# Antibody variants against an MPN domain-containing protein

Target, an MPN domain-containing protein from Sphingomonas: MRMSFLAPILQPVHAYDLVLPLLTGSVKHERGEAAAFVYCDGAGRLRGMRQVRSSLRDAVDLSLRQIVKDAIDCDAELVVMAHNHPSGESWPSRADRDATRRIATALHAIGIRLHDHLIVAGRQQWSFRAEGLL

Starting antibody Fv, with heavy chain (HC) and light chain (LC) each numbered sequentially: VH: QITLKESGPTLVKPTQTLTLTCTFSGFSLNFGGIIVSWIRQPPGKALEWLASIWYDDKKDNNPSLKSRLTVTKDTSKNQVVLTMTNMDPVDTATYYCARGLDFGDGGSLIDVWGQGTLVTVSS VL: DIQMTQSPSSLSTSVGDRVTITCRASQGIDDKLAWYQQKPGKAPKLLIYAASHKLSGVASRFSGSGSGTDFTFTISSLQPEDVATYFCQQFYSASATFGQGTKLEIK

Computed backbone of the complex, before any changes:
Amino acid sequence: MRMSFLAPILQPVHAYDLVLPLLTGSVKHERGEAAAFVYCDGAGRLRGMRQVRSSLRDAVDLSLRQIVKDAIDCDAELVVMAHNHPSGESWPSRADRDATRRIATALHAIGIRLHDHLIVAGRQQWSFRAEGLL
Amino acid sequence: QITLKESGPTLVKPTQTLTLTCTFSGFSLNFGGIIVSWIRQPPGKALEWLASIWYDDKKDNNPSLKSRLTVTKDTSKNQVVLTMTNMDPVDTATYYCARGLDFGDGGSLIDVWGQGTLVTVSS
Amino acid sequence: DIQMTQSPSSLSTSVGDRVTITCRASQGIDDKLAWYQQKPGKAPKLLIYAASHKLSGVASRFSGSGSGTDFTFTISSLQPEDVATYFCQQFYSASATFGQGTKLEIK
């Protein structure tokens, strides 16, 4: 088995100097599952953030309309999201991939880019964009 | 572009109340993670934090000035207002409003500052 | 209330020299320290947060280090455009406090 297939923790892109630490910090200490969304302008500057204390599946099922509304209300061009895995596994589940696709599709339909989705597991992070899933 | 701009009187007499308005653009105080803070700098002296306000109307005031300070917001106008009572010549300073970021631990990292407004307190 | 003690209060040195400025917190603040540059007549500009993390666009000659109570800001080779006042801020508590500032001049 090649350990190189495991997703490495990737460094934030420069345009997100403060946004990524803010985003991951909002979920990493939660005992239960939580997701967070930051809404940015085209240069990656923060316009707003929302946290949802639920599984990512439930956040999408219950709150997708709110996520889209927040993005419109912030006049966002980019959205970055994160959720934690309290279990410690940094890989996305099938449900995580499905939820991410639904969010990305909804935002794309209105001209807003889901730039990345980060999974926080303990001190590890995993990036959908770095792994080519966005 | 994120901007903040302070407005209000530049000259105040001792004992009067100062009211300053911060008008900002490029972000909204309707969402978590963002704070608007007031900070002042007397001529040639250190910066002093005055007060902060969060999206959910949480507020913190500098304890040494607590009874003199009121901070309020109007998120529909993208405005935060500072009121400071019983002004004294030692309160002469440049007053800044600024955006802070809350990393979930209650602290406020100031990432964008307004240009500041000099308020002089004298007879 | 967390007091930030910054030294020196002023420094006059030559272009190309190494500049070292320190901040000490009255209690442990982990890495929750930021460094600002304030040029005359201008608002402060954030250079470094979390003790050592430079923002994009900050020159490579600037660096920060430290944790707990003792923090250091360094300019490895002073340039003419670096003339400013530099100060730290703790962002460990909601009651933000600032160092007194270091006025940096070229002699």

All structures and binding changes described here are computed predictions, not experimental observations.

## HC F31→E

With HC F31→E, the antibody is predicted to bind far worse than the starting design, which remains the reference. The phenylalanine, in CDR-H1, rests against target G48, M49, D70 and C74, whereas the glutamate variant cannot be placed reliably. The likely cost is twofold: a nonpolar surface disappears, and a negative charge arrives near target D70.

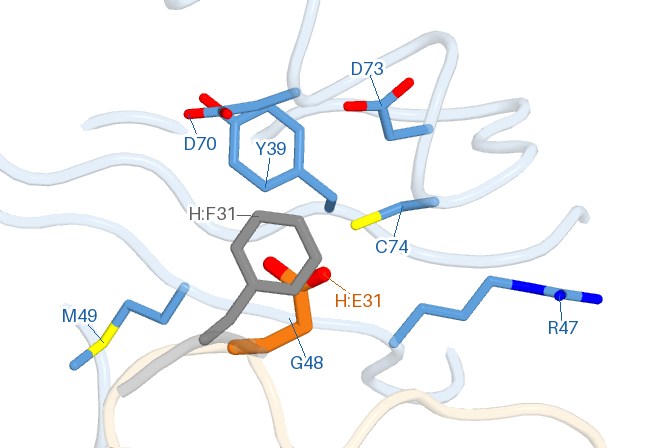
HC F31→E laid onto the reference pose, with the old side chain gray, the new one orange, and target residues including G48, M49, D70 and C74 blue. Only one of the repeated predictions is pictured each time, with dashes for its possible hydrogen bonds; the text counts only contacts that most of the models share.

## LC L55→Q

The modelled interaction gets weaker with LC L55→Q, and the mutation is dropped. This CDR-L2 leucine lies against target D17, and with glutamine no dependable binding geometry emerges. A polar amide may be a poor substitute where leucine supplies nonpolar packing.

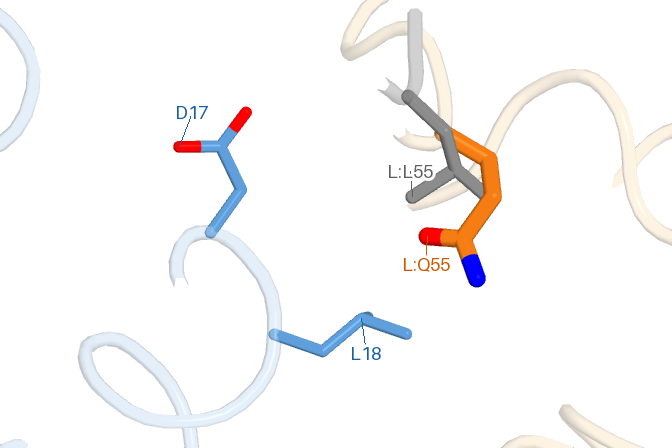
LC L55→Q beside target D17 and L18.

## HC G26→A

HC G26→A leaves predicted binding essentially unchanged, so the reference keeps its glycine. Either residue at this CDR-H1 position only grazes target L46 and R47. HC F31 gains a contact with target R50, but to no evident benefit.

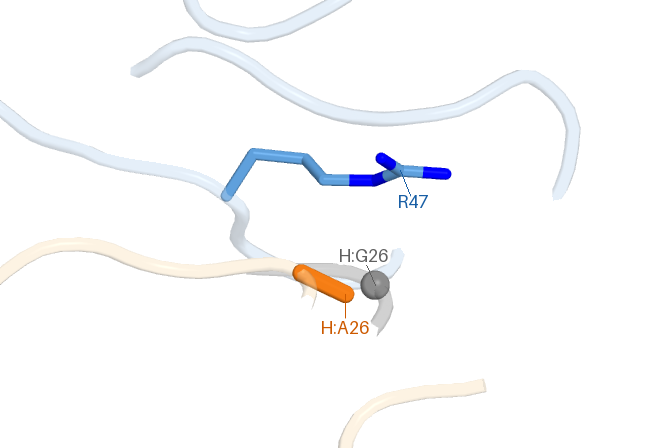
HC G26→A near target R47.

## HC F103→Y

The design carrying HC F103→Y is predicted to bind better and becomes the reference. In CDR-H3, the phenylalanine sits against the helical target residues P21 and L22. Tyrosine preserves that packing and adds a hydrogen bond to the backbone of target L18.

Elsewhere, the HC G26 backbone gains a hydrogen bond to target R47, and HC F31 reaches target R50. HC D111 loses its packing with target L18, as does LC Y49 with target P21, and the LC S56 backbone releases target D17. Amid these shifts, the simplest explanation is that the hydroxyl adds a polar anchor without sacrificing the ring.

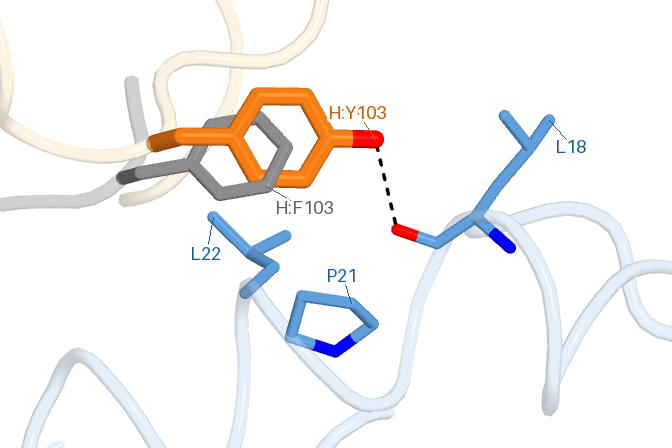
HC F103→Y with target L18, P21 and L22.

## HC F31→L

HC F31→L makes the modelled interaction stronger and joins HC Y103 in the reference. Leucine retains the contacts with target G48, D70 and C74, gives up M49 and R50, and picks up Y39. A smaller, branched hydrocarbon may fit better where these strand and helix residues meet, while preserving the nonpolar character that glutamate lacks. Other shifts may contribute: HC D111 regains target L18 and LC S56 gains hydrogen bonds to target D17, although HC G26 loses its bond to target R47.

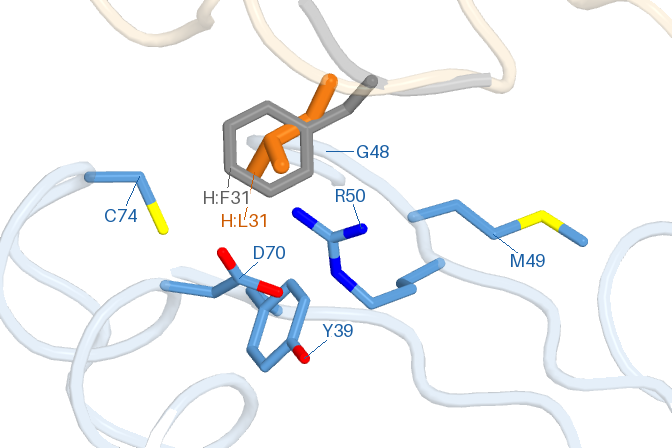
HC F31→L among target Y39, G48, M49, R50, D70 and C74.

## HC Y103→V

Predicted binding is far worse with HC Y103→V, so tyrosine stays. Valine merely brushes target L22 and G25, losing both the close fit against P21 and L22 and the hydrogen bond to L18. It is probably too short to replace the ring, and it has no hydroxyl. Meanwhile, HC L101 gains contact with target L46, and HC L31 parts from target Y39.

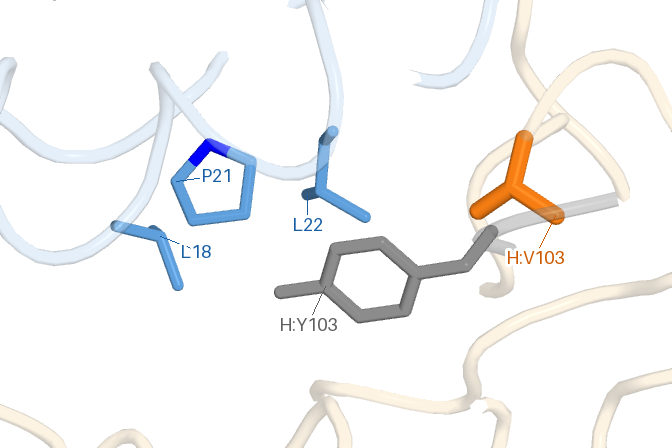
HC Y103→V beside target L18, P21 and L22.

## HC D111→L

The modelled interaction becomes much weaker with HC D111→L, and the reference stands. The CDR-H3 aspartate touches target L18, while the variant has no well-defined placement. Leucine might seem the natural partner for another leucine, so that contact does not explain the loss. The aspartate may instead help shape the base of its own loop.

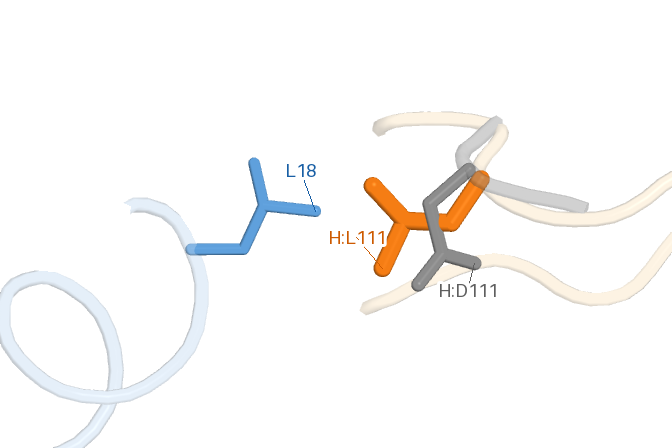
HC D111→L superimposed on the reference pose, with target L18.

## HC G106→L + LC K54→T

Together, HC G106→L + LC K54→T give a design predicted to bind better, and both are carried into the new reference. HC position 106, in CDR-H3, has no persistent target contact before or after. LC position 54, in CDR-L2, only skims target D17 as either lysine or threonine. Direct contacts do not account for the gain, and neither mutation can be credited alone.

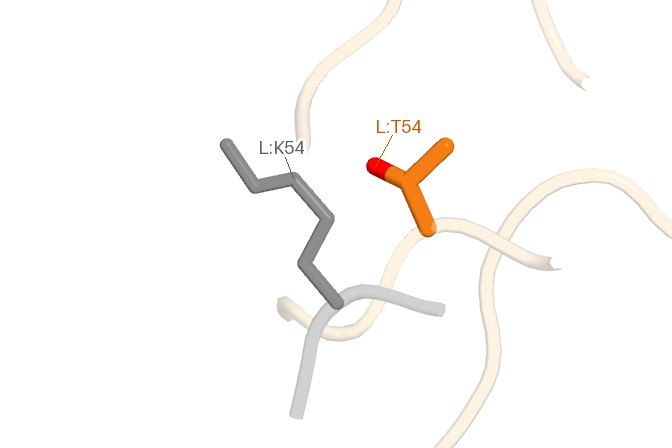
LC K54→T, with no target residue near enough to be drawn.

## HC Y103→Q

HC Y103→Q is predicted to bind far worse and is set aside. In the current reference, the tyrosine lies against target M3 and F5 as well as P21 and L22, and still bonds to the L18 backbone. Glutamine holds no lasting contact, although HC L101 gains one with target L46. Taken with the valine result, this suggests that the site needs a broad aromatic surface, which hydrogen-bonding capacity cannot replace.

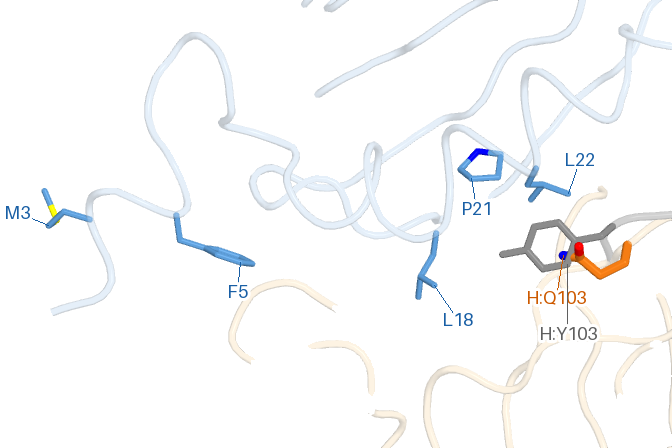
HC Y103→Q with target M3, F5, L18, P21 and L22.

## LC F91→I

With LC F91→I, the modelled interaction gets weaker, so the reference is unchanged. The CDR-L3 phenylalanine meets F5 in a target loop, whereas isoleucine makes no consistent contact. The shorter side chain presumably cannot span the distance that the ring covers.

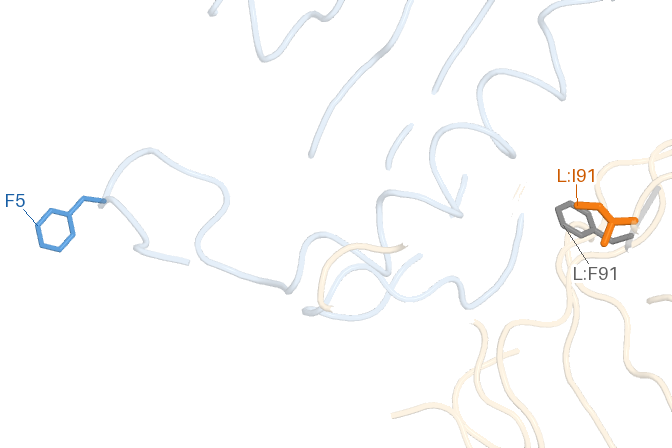
LC F91→I next to target F5.

## LC Y92→W

The LC Y92→W design is predicted to bind about as well as the reference and is not adopted. Neither aromatic residue engages the target steadily from this CDR-L3 position, so the larger ring appears to have little to work with.

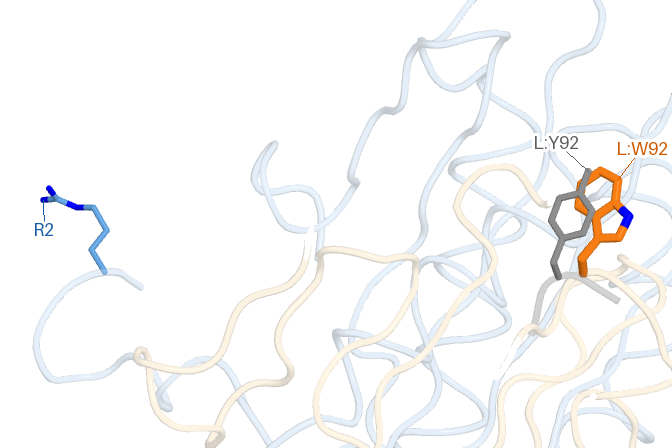
LC Y92→W with target R2.

## HC D105→I

HC D105→I greatly weakens the modelled interaction, and aspartate is retained. This CDR-H3 residue leans against target M3, a contact that isoleucine fails to maintain despite being nonpolar. That loss alone seems small for so large an effect, and the branched side chain may also disturb the loop's conformation.

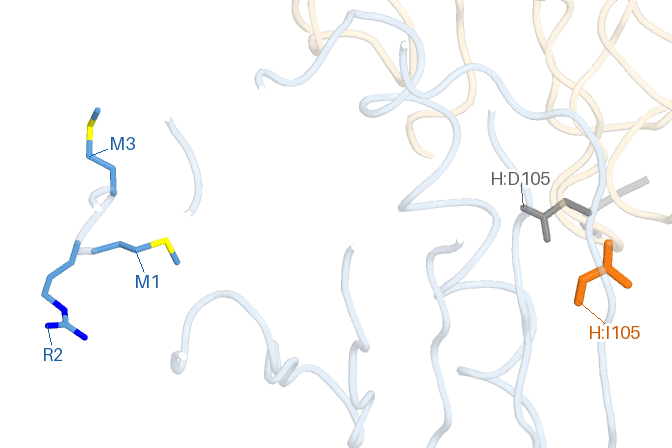
HC D105→I near target M1, R2 and M3.

## HC G32→D

The antibody is predicted to bind much worse with HC G32→D, which is discarded. The CDR-H1 glycine forms a main-chain hydrogen bond with the backbone of M49 in a target strand. With aspartate, the arrangement of the complex becomes uncertain. Such close backbone pairing probably leaves little room for a side chain, particularly a charged one.

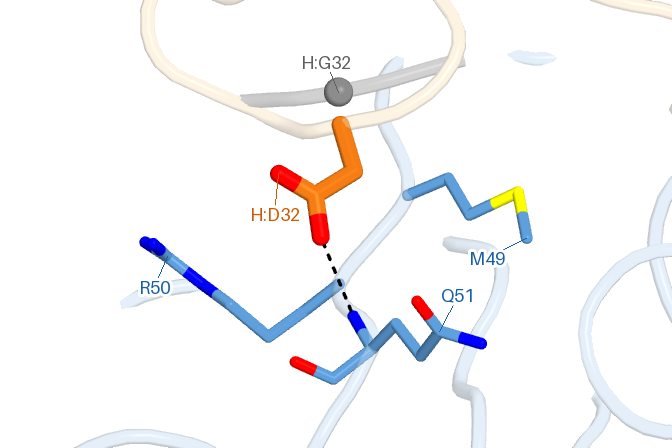
HC G32→D alongside target M49, R50 and Q51.

## HC I34→M + HC R99→M

A far weaker modelled interaction follows from HC I34→M + HC R99→M, and neither mutation is kept. Both original residues engage target L46: HC I34 packs against it from CDR-H1, and HC R99 hydrogen-bonds to its backbone from CDR-H3. The variant yields no trustworthy geometry. Methionine lacks both isoleucine's branching and arginine's side-chain donors, so either mutation, or both, could be responsible.

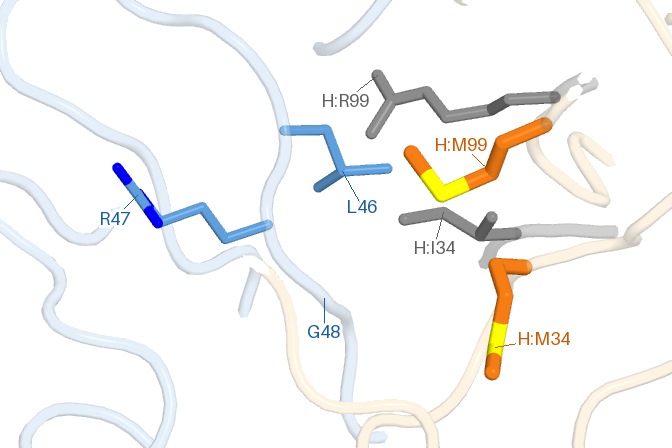
HC I34→M + HC R99→M laid onto the reference pose, with target L46, R47 and G48.

## HC L31→N + HC D105→S

The combination HC L31→N + HC D105→S is predicted to bind far worse, leaving the reference in place. Beforehand, HC L31 contacts target Y39, G48, D70 and C74, and HC D105 contacts target M3. Afterwards, the antibody cannot be positioned with confidence. A penalty for polarity at HC position 31 would agree with the glutamate result, but HC position 105 is also sensitive, and the effects cannot be separated.

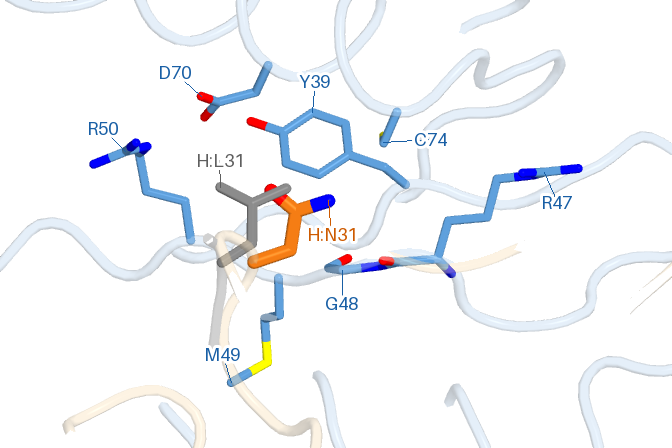
HC L31→N overlaid on the reference pose, among target residues including Y39, G48, D70 and C74.

## LC D31→N

The modelled interaction holds about level with LC D31→N, and the reference stays as it is. The CDR-L1 aspartate makes only glancing contact with target F5, and asparagine makes none that lasts. The charge seems to matter little at this peripheral position.

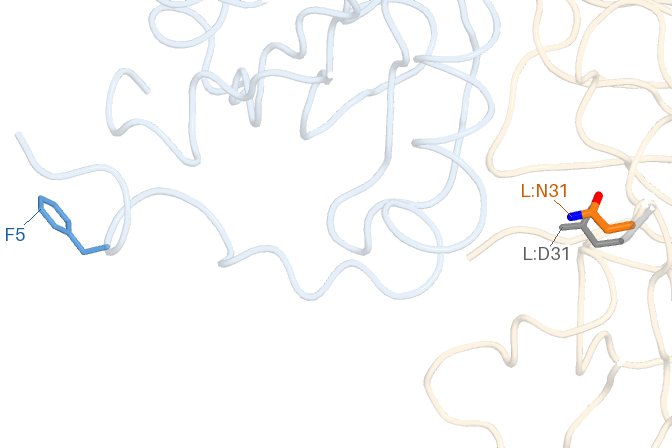
LC D31→N near target F5.

## HC F31→L + HC F103→Y + HC G106→L + LC K54→T

The best design of the series carries these four mutations. It is predicted to bind far better than the starting antibody, and its interface is modelled with confidence.

Its sequence: VH: QITLKESGPTLVKPTQTLTLTCTFSGFSLNLGGIIVSWIRQPPGKALEWLASIWYDDKKDNNPSLKSRLTVTKDTSKNQVVLTMTNMDPVDTATYYCARGLDYGDLGSLIDVWGQGTLVTVSS VL: DIQMTQSPSSLSTSVGDRVTITCRASQGIDDKLAWYQQKPGKAPKLLIYAASHTLSGVASRFSGSGSGTDFTFTISSLQPEDVATYFCQQFYSASATFGQGTKLEIK

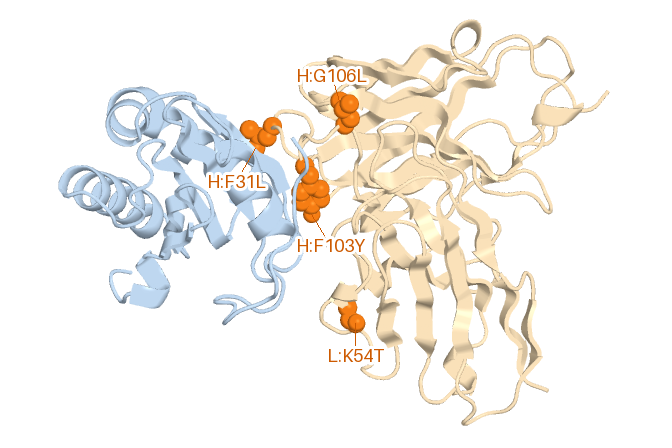
The whole final complex, with the target pale blue, the antibody pale orange, and the side chains that differ from the start as orange spheres.

## What the target wants from a binder

Along target residues 46 to 49, the predictions favor backbone recognition. HC S28 and HC G32 pair with target R47 and M49, while HC I34 and HC R99 hold target L46. Nearby, HC position 31 calls for a nonpolar side chain, with leucine preferred to phenylalanine against target Y39, G48, D70 and C74.

At the target helix bearing L18, P21 and L22, the predictions favor an aromatic ring at HC position 103, especially tyrosine, which both packs and hydrogen-bonds. The light chain complements it with phenylalanine at position 91 against target F5 and leucine at position 55 against target L18, while LC Y49 and LC S56 hydrogen-bond to target D17.

The predictions argue against acidic residues at HC positions 31 and 32, against removing the rings of HC Y103 and LC F91, and against glutamine at LC position 55. Nor do they reward hydrophobicity everywhere: HC D105 and HC D111 fare much better than the aliphatic replacements tried, despite their nonpolar target neighbors. Conservative mutations at the margins change little, but HC L106 and LC T54 are favored as a pair, for reasons their contacts leave open.